# Mutations in a minibinder against the antitoxin YezG

The binder covered a surface of the antitoxin YezG with two main parts: a helical stretch where exposed hydrophobic side chains lay among acidic ones, and an adjoining patch of loops, strand edges and helix ends. The structures and binding outcomes described here were all computed, and none was measured.

Target sequence: MEEKLNEFYKGIAFQVTKMIPEEWDEVKIYGEVNPSAKTIFFYYLPAGVNEPIYSQTIPDKFSISAIDYLEAEDELSFLIEDLWDYTKGNYNEVWNNFTMSISKEGKLLVDFNYDLNEEDNPTKTRIIWAYQHFGLVPTSQYGKDLLDEYLGNNQTSID

Starting binder, 73 residues: MTEEELRKILEETFKDAEPFAEPTPEELAAVGFVYQQLGGNERKLRNLVNKEIEDLEIKYETRRAIDVYFDKR

The predicted pose of the binder on its target:
Amino acid sequence: MEEKLNEFYKGIAFQVTKMIPEEWDEVKIYGEVNPSAKTIFFYYLPAGVNEPIYSQTIPDKFSISAIDYLEAEDELSFLIEDLWDYTKGNYNEVWNNFTMSISKEGKLLVDFNYDLNEEDNPTKTRIIWAYQHFGLVPTSQYGKDLLDEYLGNNQTSID
Amino acid sequence: MTEEELRKILEETFKDAEPFAEPTPEELAAVGFVYQQLGGNERKLRNLVNKEIEDLEIKYETRRAIDVYFDKR
């Protein structure tokens, strides 16, 4: 029963591992599946480095062709949609986004979020997620303002 | 302007984008123009690029320029 679910998780993890062209300590993947948008990105910590790398910068950082990168991203998107279809069809679970965490030791954690993402601002969504998972604070004023909006609206979480 | 016209502006702007180079002022200006024509709606801007641009090199370079555009605001 759980074997099929683990196959989806391993497929996703394997695909992301192929997309990272260096040794790494940790990867965290965000996938959002909803009628209006499919948002997918990941960040990873290069081996021995405390500063995470945003997935969309990989082609420029490593001189990887845009075609190769986007084809790999499309495969990742397909795998995440397959997981979504499977969980809906077999467990009656309709999640809106998930986070998958992968350590270099092979520890894999999956967290499904069933709440609608009411933010319709993709940059804000990514900035908030990166703050929550890596403690990243954006360097631009626009990004800082977006993060501050979130932190002010979540009046109990900053104490 | 129509979304088709805006898509063509992005495609014409980014067809010769230099791989691995910083976006040019002209490229960032085109992103800003299209963004404003879409009512300052980032979701519409990203959907236009992701859903309507078929050329993967143009799509990637436009995505990267959009990230830089917002990163400089």

The binder's fourth helix ran across target Pro59, Asp60, Ile67 and Leu70 and ended near target Tyr142. Its third helix faced target Asp120, Pro122 and Thr123, and a loop lay beside target Ser63. Each trial made one mutation in the best design so far, called the reference, and was compared with it.

Trial 1. Glutamate went in place of Arg43, a third-helix residue that touched target Ala37 and Pro122 and formed a salt bridge with Asp120. The variant ranked far worse than the starting design. It could not be placed reliably on the target, so its contacts were unknown, but reversing the charge probably turned attraction to Asp120 into repulsion.

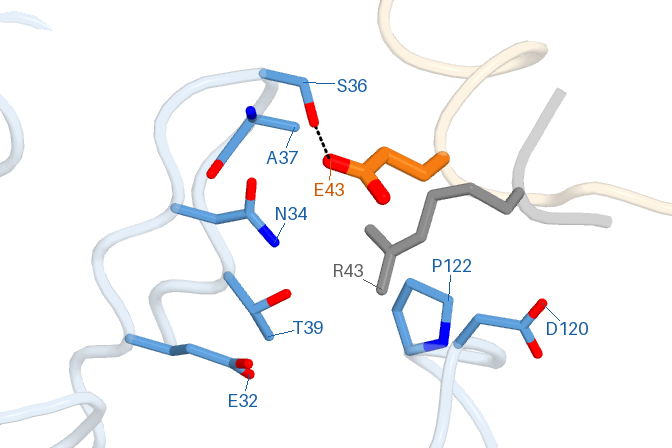
Glutamate (orange) in place of binder Arg43 (gray), with target residues in blue, including Glu32, Asp120 and Pro122. Throughout, dashed lines are the polar contacts of just the one model drawn; the text goes by what most predictions agree on, which may be fewer bonds.

Trial 2. Lysine was put in place of Tyr60 on the fourth helix. The tyrosine had rested against target Pro59, Ala66 and Leu70 and hydrogen-bonded to the backbone of Gln56. The calculation strongly disfavored the change and gave no dependable binding geometry. A flexible, charged chain presumably could not replace a broad ring on this largely nonpolar patch.

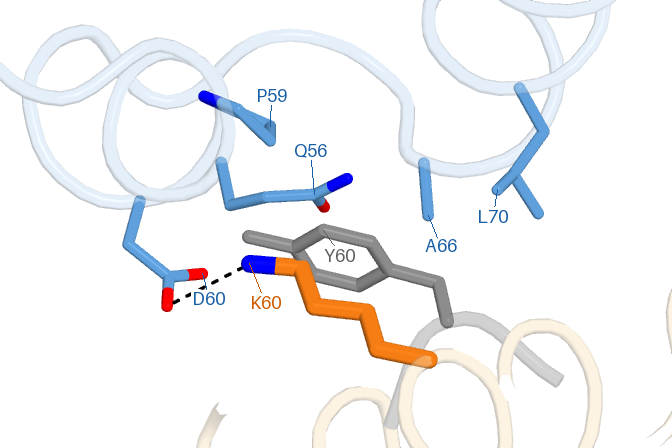
Lysine in place of binder Tyr60, among target Gln56, Pro59, Ala66 and Leu70.

Trial 3. The binder received tyrosine in place of Phe20, a loop residue lying against target Pro59, Asp60, Ser63 and Ile64. Predicted affinity was higher, and this design became the reference. Tyr20 kept the packing with the first three and hydrogen-bonded to the backbone of Ser63 and Ile64, while binder Arg73 gained a backbone hydrogen bond with target Gln141. The added hydroxyl likely helped by reaching main-chain groups with which phenylalanine could not pair.

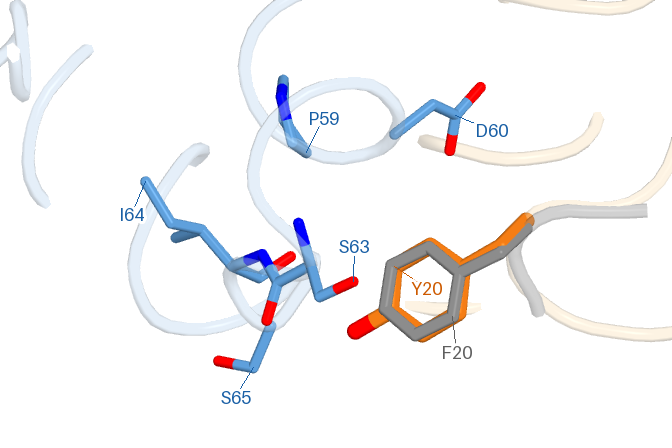
Tyrosine in place of binder Phe20, beside target Pro59, Asp60, Ser63 and Ile64.

Trial 4. Leucine was tried in place of Lys59, which leaned on target Leu70 from the fourth helix. This ranked worse than the reference. The leucine still touched Leu70, but binder Arg43 lost a salt bridge with target Glu32, and binder Arg73 lost its bond to Gln141. A more hydrophobic side chain thus found no new partner, and the local contacts did not explain the distant losses.

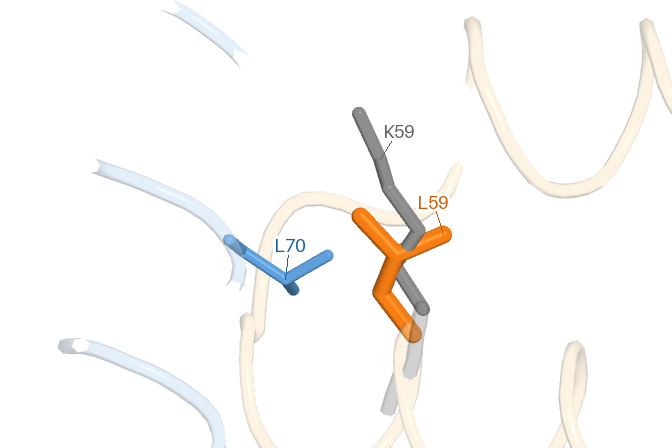
Leucine in place of binder Lys59, next to target Leu70.

Trial 5. Lysine in place of Glu18 reversed the charge of a binder loop residue that had no lasting contact with the target. The ranking was essentially unchanged, and the reference was kept. The lysine found no partner either, probably lying too far from the target's acidic groups to matter.

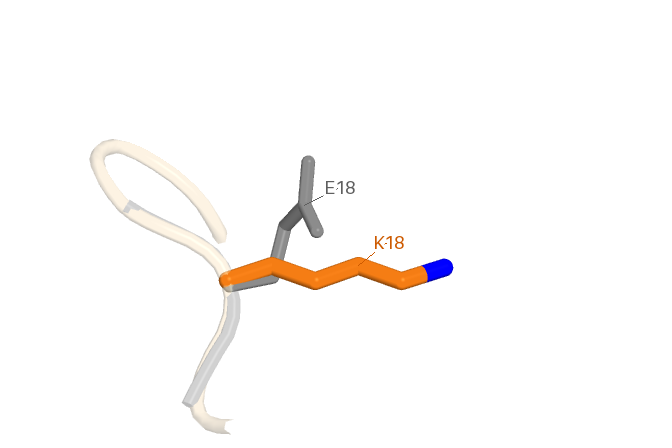
Lysine in place of binder Glu18, with no target residue near enough to draw.

Trial 6. On the fourth helix, lysine went in place of Leu56, which sat against target Ile67 and Leu70. The mutation was predicted to diminish binding greatly. Lys56 kept both contacts, reached target Glu71 and formed a salt bridge with Asp74, and binder Tyr60 gained contacts with target Asp60. At the far end of the helix, however, binder Asp71 lost its links to target Arg126 and Ser140, and binder Arg73 its bond to Gln141. In this reference, those losses may have outweighed the local gains.

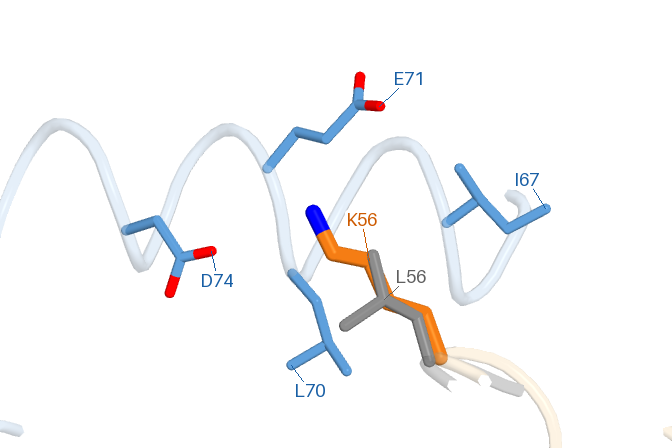
Lysine in place of binder Leu56, with target Ile67, Leu70, Glu71 and Asp74.

Trial 7. Valine was set in place of Phe70, whose ring met target Tyr142 near the end of the fourth helix. Predicted affinity was much lower. Valine touched target Thr123 and Tyr142, and binder Arg43 gained a hydrogen bond to the backbone of target Glu119. However, binder Tyr20 lost its bond to Ser63, and binder Glu42 and Arg64 lost packing against Thr123 and Asp60, respectively. A small, β-branched residue, less suited to a helix, may have shifted how the whole binder sat.

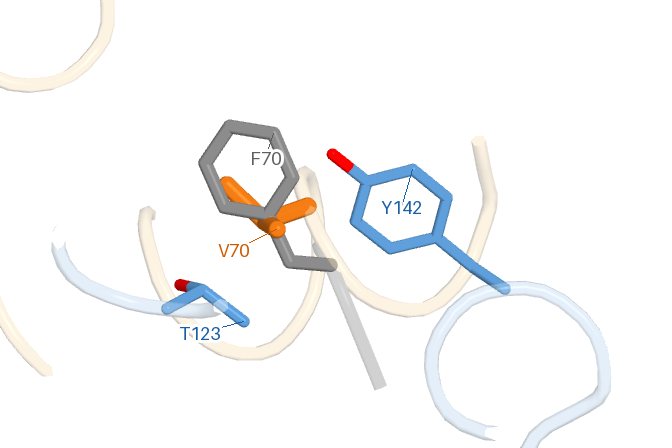
Valine in place of binder Phe70, near target Thr123 and Tyr142.

Trial 8. The mutation was tyrosine in place of Asp67, a fourth-helix residue hydrogen-bonded to target Tyr54. It ranked far worse, and no trustworthy model of the complex emerged. The site plausibly suited a short polar group and had too little room for an aromatic ring.

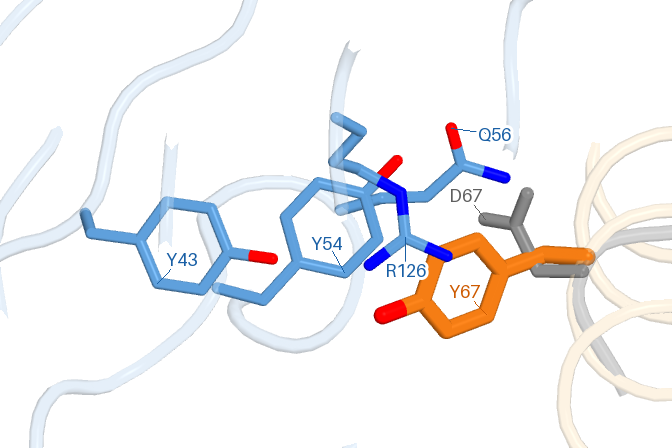
Tyrosine in place of binder Asp67, overlaid on the earlier design's pose, with target Tyr43, Tyr54, Gln56 and Arg126.

Trial 9. Proline was introduced in place of Phe70, the binder's ring against target Tyr142. This was predicted to destabilize the complex severely, and the binder's position became uncertain. Proline lacks the amide hydrogen needed for helical hydrogen bonding, so it probably distorted the end of the helix as well as removing the aromatic contact.

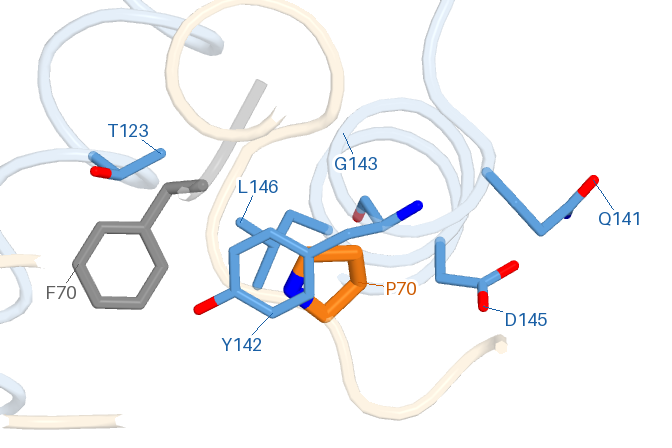
Proline in place of binder Phe70, overlaid on the earlier design's pose, near target Thr123, Gln141 and Tyr142.

Trial 10. Lysine went in place of Arg64, which lay against target Asp60 from the fourth helix and formed a salt bridge with it. The calculation strongly favored this variant, which became the reference, with Tyr20 carried along. Lys64 made the same contacts, and binder Tyr20 gained packing against target Ile64. The slimmer lysine may have let the neighboring loop settle closer, although so modest a change in contacts did not fully explain the size of the gain.

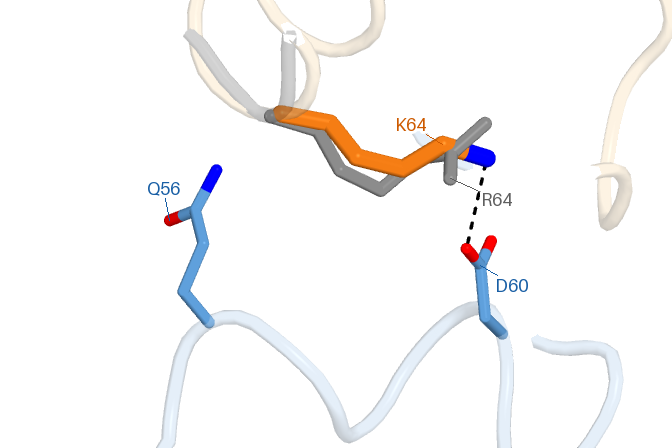
Lysine in place of binder Arg64, with target Gln56 and Asp60.

Trial 11. Lysine was tried in place of Glu54, in the loop before the fourth helix, where the glutamate made no consistent target contact. Predicted affinity stayed about level, and the mutation was not kept. Lys54 also stayed clear of the target, suggesting that charge mattered little here.

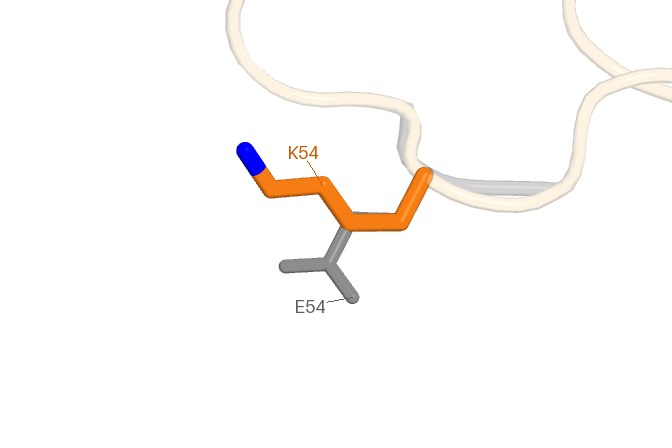
Lysine in place of binder Glu54, with no target residue within drawing range.

Trial 12. Glycine in place of Lys64 removed the binder side chain paired with target Asp60. The design ranked far worse and had no reliable docked arrangement. Loss of the salt bridge was a likely cause, though glycine could also have loosened the helix, and the trial could not separate these effects.

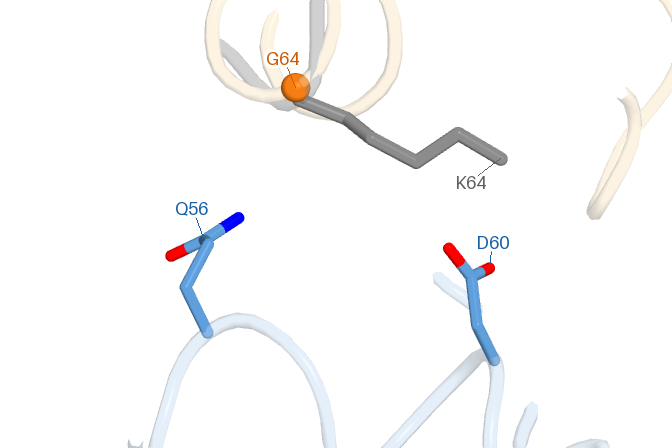
Glycine in place of binder Lys64, near target Gln56 and Asp60.

Trial 13. Isoleucine was put in place of Arg43. In this reference the binder's arginine formed salt bridges with target Glu32 and Asp120, hydrogen-bonded to Thr39 and touched Ala37 and Pro122. Predicted affinity was lower. Ile43 retained only packing against Asp120 and Pro122, which apparently could not make up for the missing polar interactions.

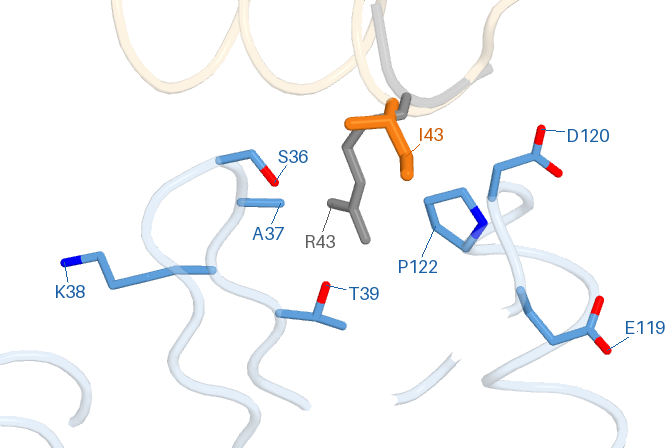
Isoleucine in place of binder Arg43, with target Ala37, Thr39, Asp120 and Pro122.

Trial 14. Lysine again went in place of Leu56, the neighbor of target Ile67 and Leu70, now in a binder carrying Lys64. It ranked about the same as the reference and was not adopted. Lys56 made the same contacts as in trial 6, including the salt bridge with target Asp74, but nothing was lost elsewhere. The Lys64 design may have been seated firmly enough to absorb the change, a reminder that a mutation's effect can depend on the rest of the sequence.

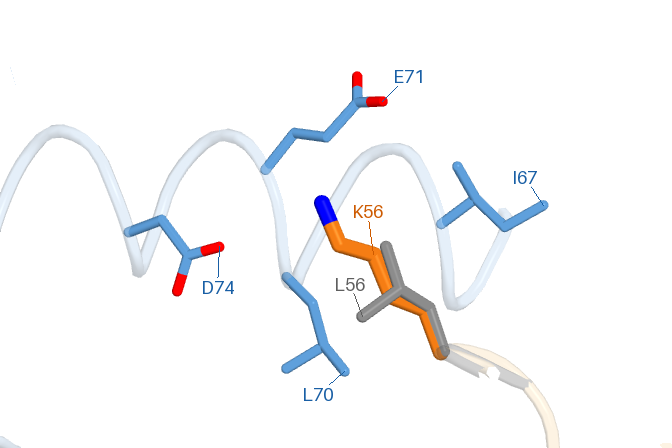
Lysine in place of binder Leu56, beside target Ile67, Leu70, Glu71 and Asp74.

Trial 15. The binder received tyrosine in place of Arg43, the partner of target Glu32, Thr39 and Asp120. The calculation disfavored it heavily. The ring lay against target Ala37, Asp120, Asn121 and Pro122, with a hydrogen bond to the backbone of Glu119, but both salt bridges were gone. Target Asp60 also lost its packing with binder Tyr20 and gained a hydrogen bond with binder Tyr60. Beyond lacking a charge, the bulky ring may have displaced the binder, which would explain why it fared worse than isoleucine.

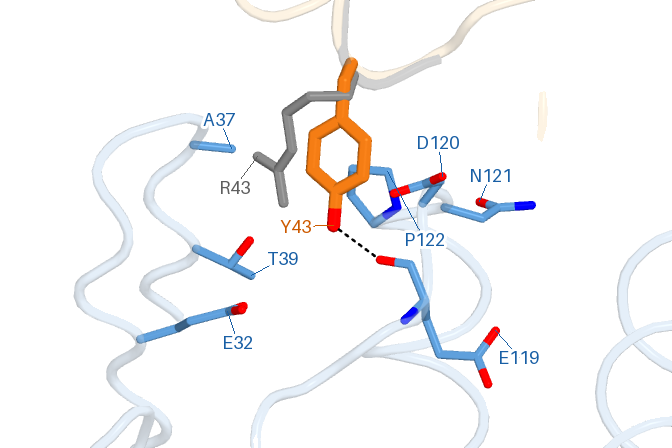
Tyrosine in place of binder Arg43, among target Glu32, Glu119, Asp120, Asn121 and Pro122.

Trial 16. Arginine was set in place of Ala21, a binder loop residue next to Tyr20 with no regular target contact. Predicted affinity hardly moved, and the reference stood. The arginine only grazed target Asp60, probably too lightly for their opposite charges to help.

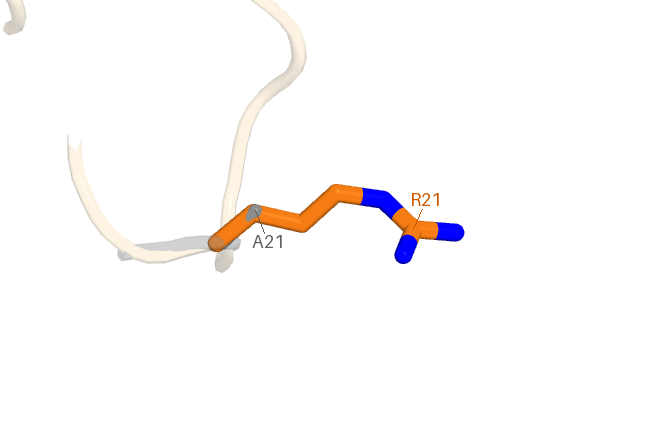
Arginine in place of binder Ala21, with no target residue close enough to show.

Trial 17. Leucine in place of Ala21 put a larger hydrophobic group where the binder's alanine had stayed off the target. The calculation showed no real preference, so alanine remained. Leucine made no persistent contact, suggesting that no nonpolar target surface lay within its reach.

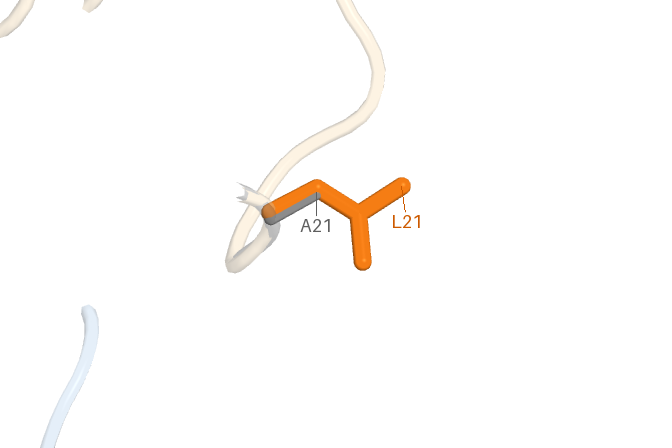
Leucine in place of binder Ala21, with the target too distant to be drawn.

Trial 18. Tyrosine went in place of Phe70, the binder ring that now contacted target Thr123 and Tyr142. The variant ranked about level with the reference, which was retained. Tyr70 kept only the Tyr142 contact, binder Asp71 lost its links to target Arg126 and Ser140, and binder Arg73 lost its backbone bond to Tyr142. Those losses carried no clear penalty. Set beside valine and proline, the result suggested that an aromatic ring was the main requirement here.

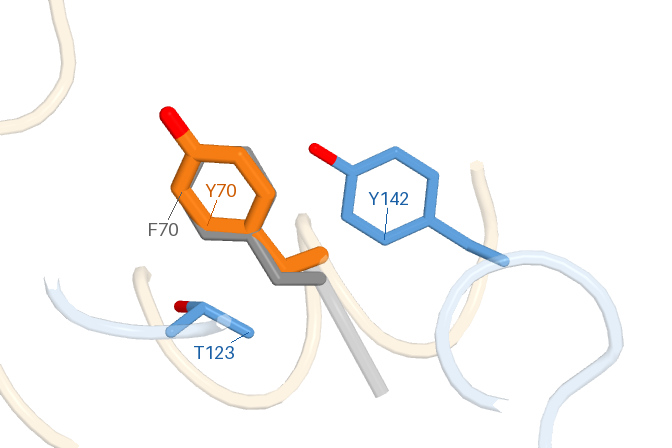
Tyrosine in place of binder Phe70, with target Thr123 and Tyr142.

The best design came from trial 10 and carried tyrosine in place of Phe20 and lysine in place of Arg64. It ranked far better than the starting design, and its interface was predicted with confidence.

Final binder: MTEEELRKILEETFKDAEPYAEPTPEELAAVGFVYQQLGGNERKLRNLVNKEIEDLEIKYETRKAIDVYFDKR

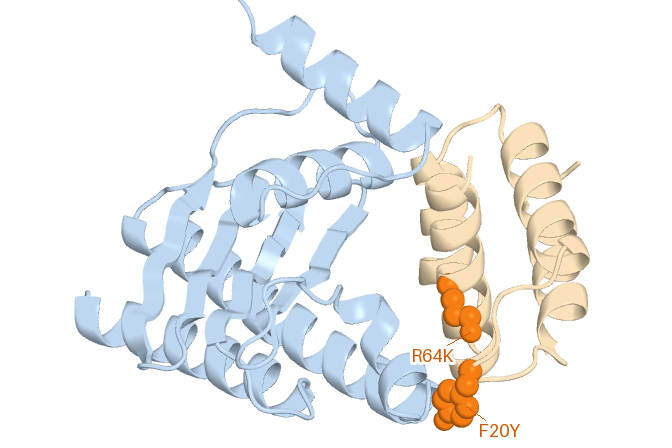
The final complex, with YezG in pale blue, the binder in pale orange and its mutated side chains, Tyr20 and Lys64, as orange spheres.

Against this target, the predictions favored positive charges facing the acidic sites: arginine at binder position 43, bridging target Glu32 and Asp120, and lysine over arginine at position 64, against target Asp60. They also favored aromatic rings at three binder positions. Tyrosines at 20 and 60 combined packing with hydrogen bonds to the target backbone, while either phenylalanine or tyrosine served at 70, against target Tyr142. Binder Asp67 and Lys59 each did better than the one replacement tried. Leucine was the safer choice at 56, on target Ile67 and Leu70, since lysine was tolerated only once Lys64 was present.

The predictions disfavored acidic or uncharged replacements at binder position 43, lysine at 60, glycine at 64, a bulky ring at 67, and valine or proline at 70. The mutations at loop positions 18, 21 and 54 brought no predicted benefit. Both gains came from conservative changes to residues already in the interface, which kept the ring or the charge and appeared to refine its fit.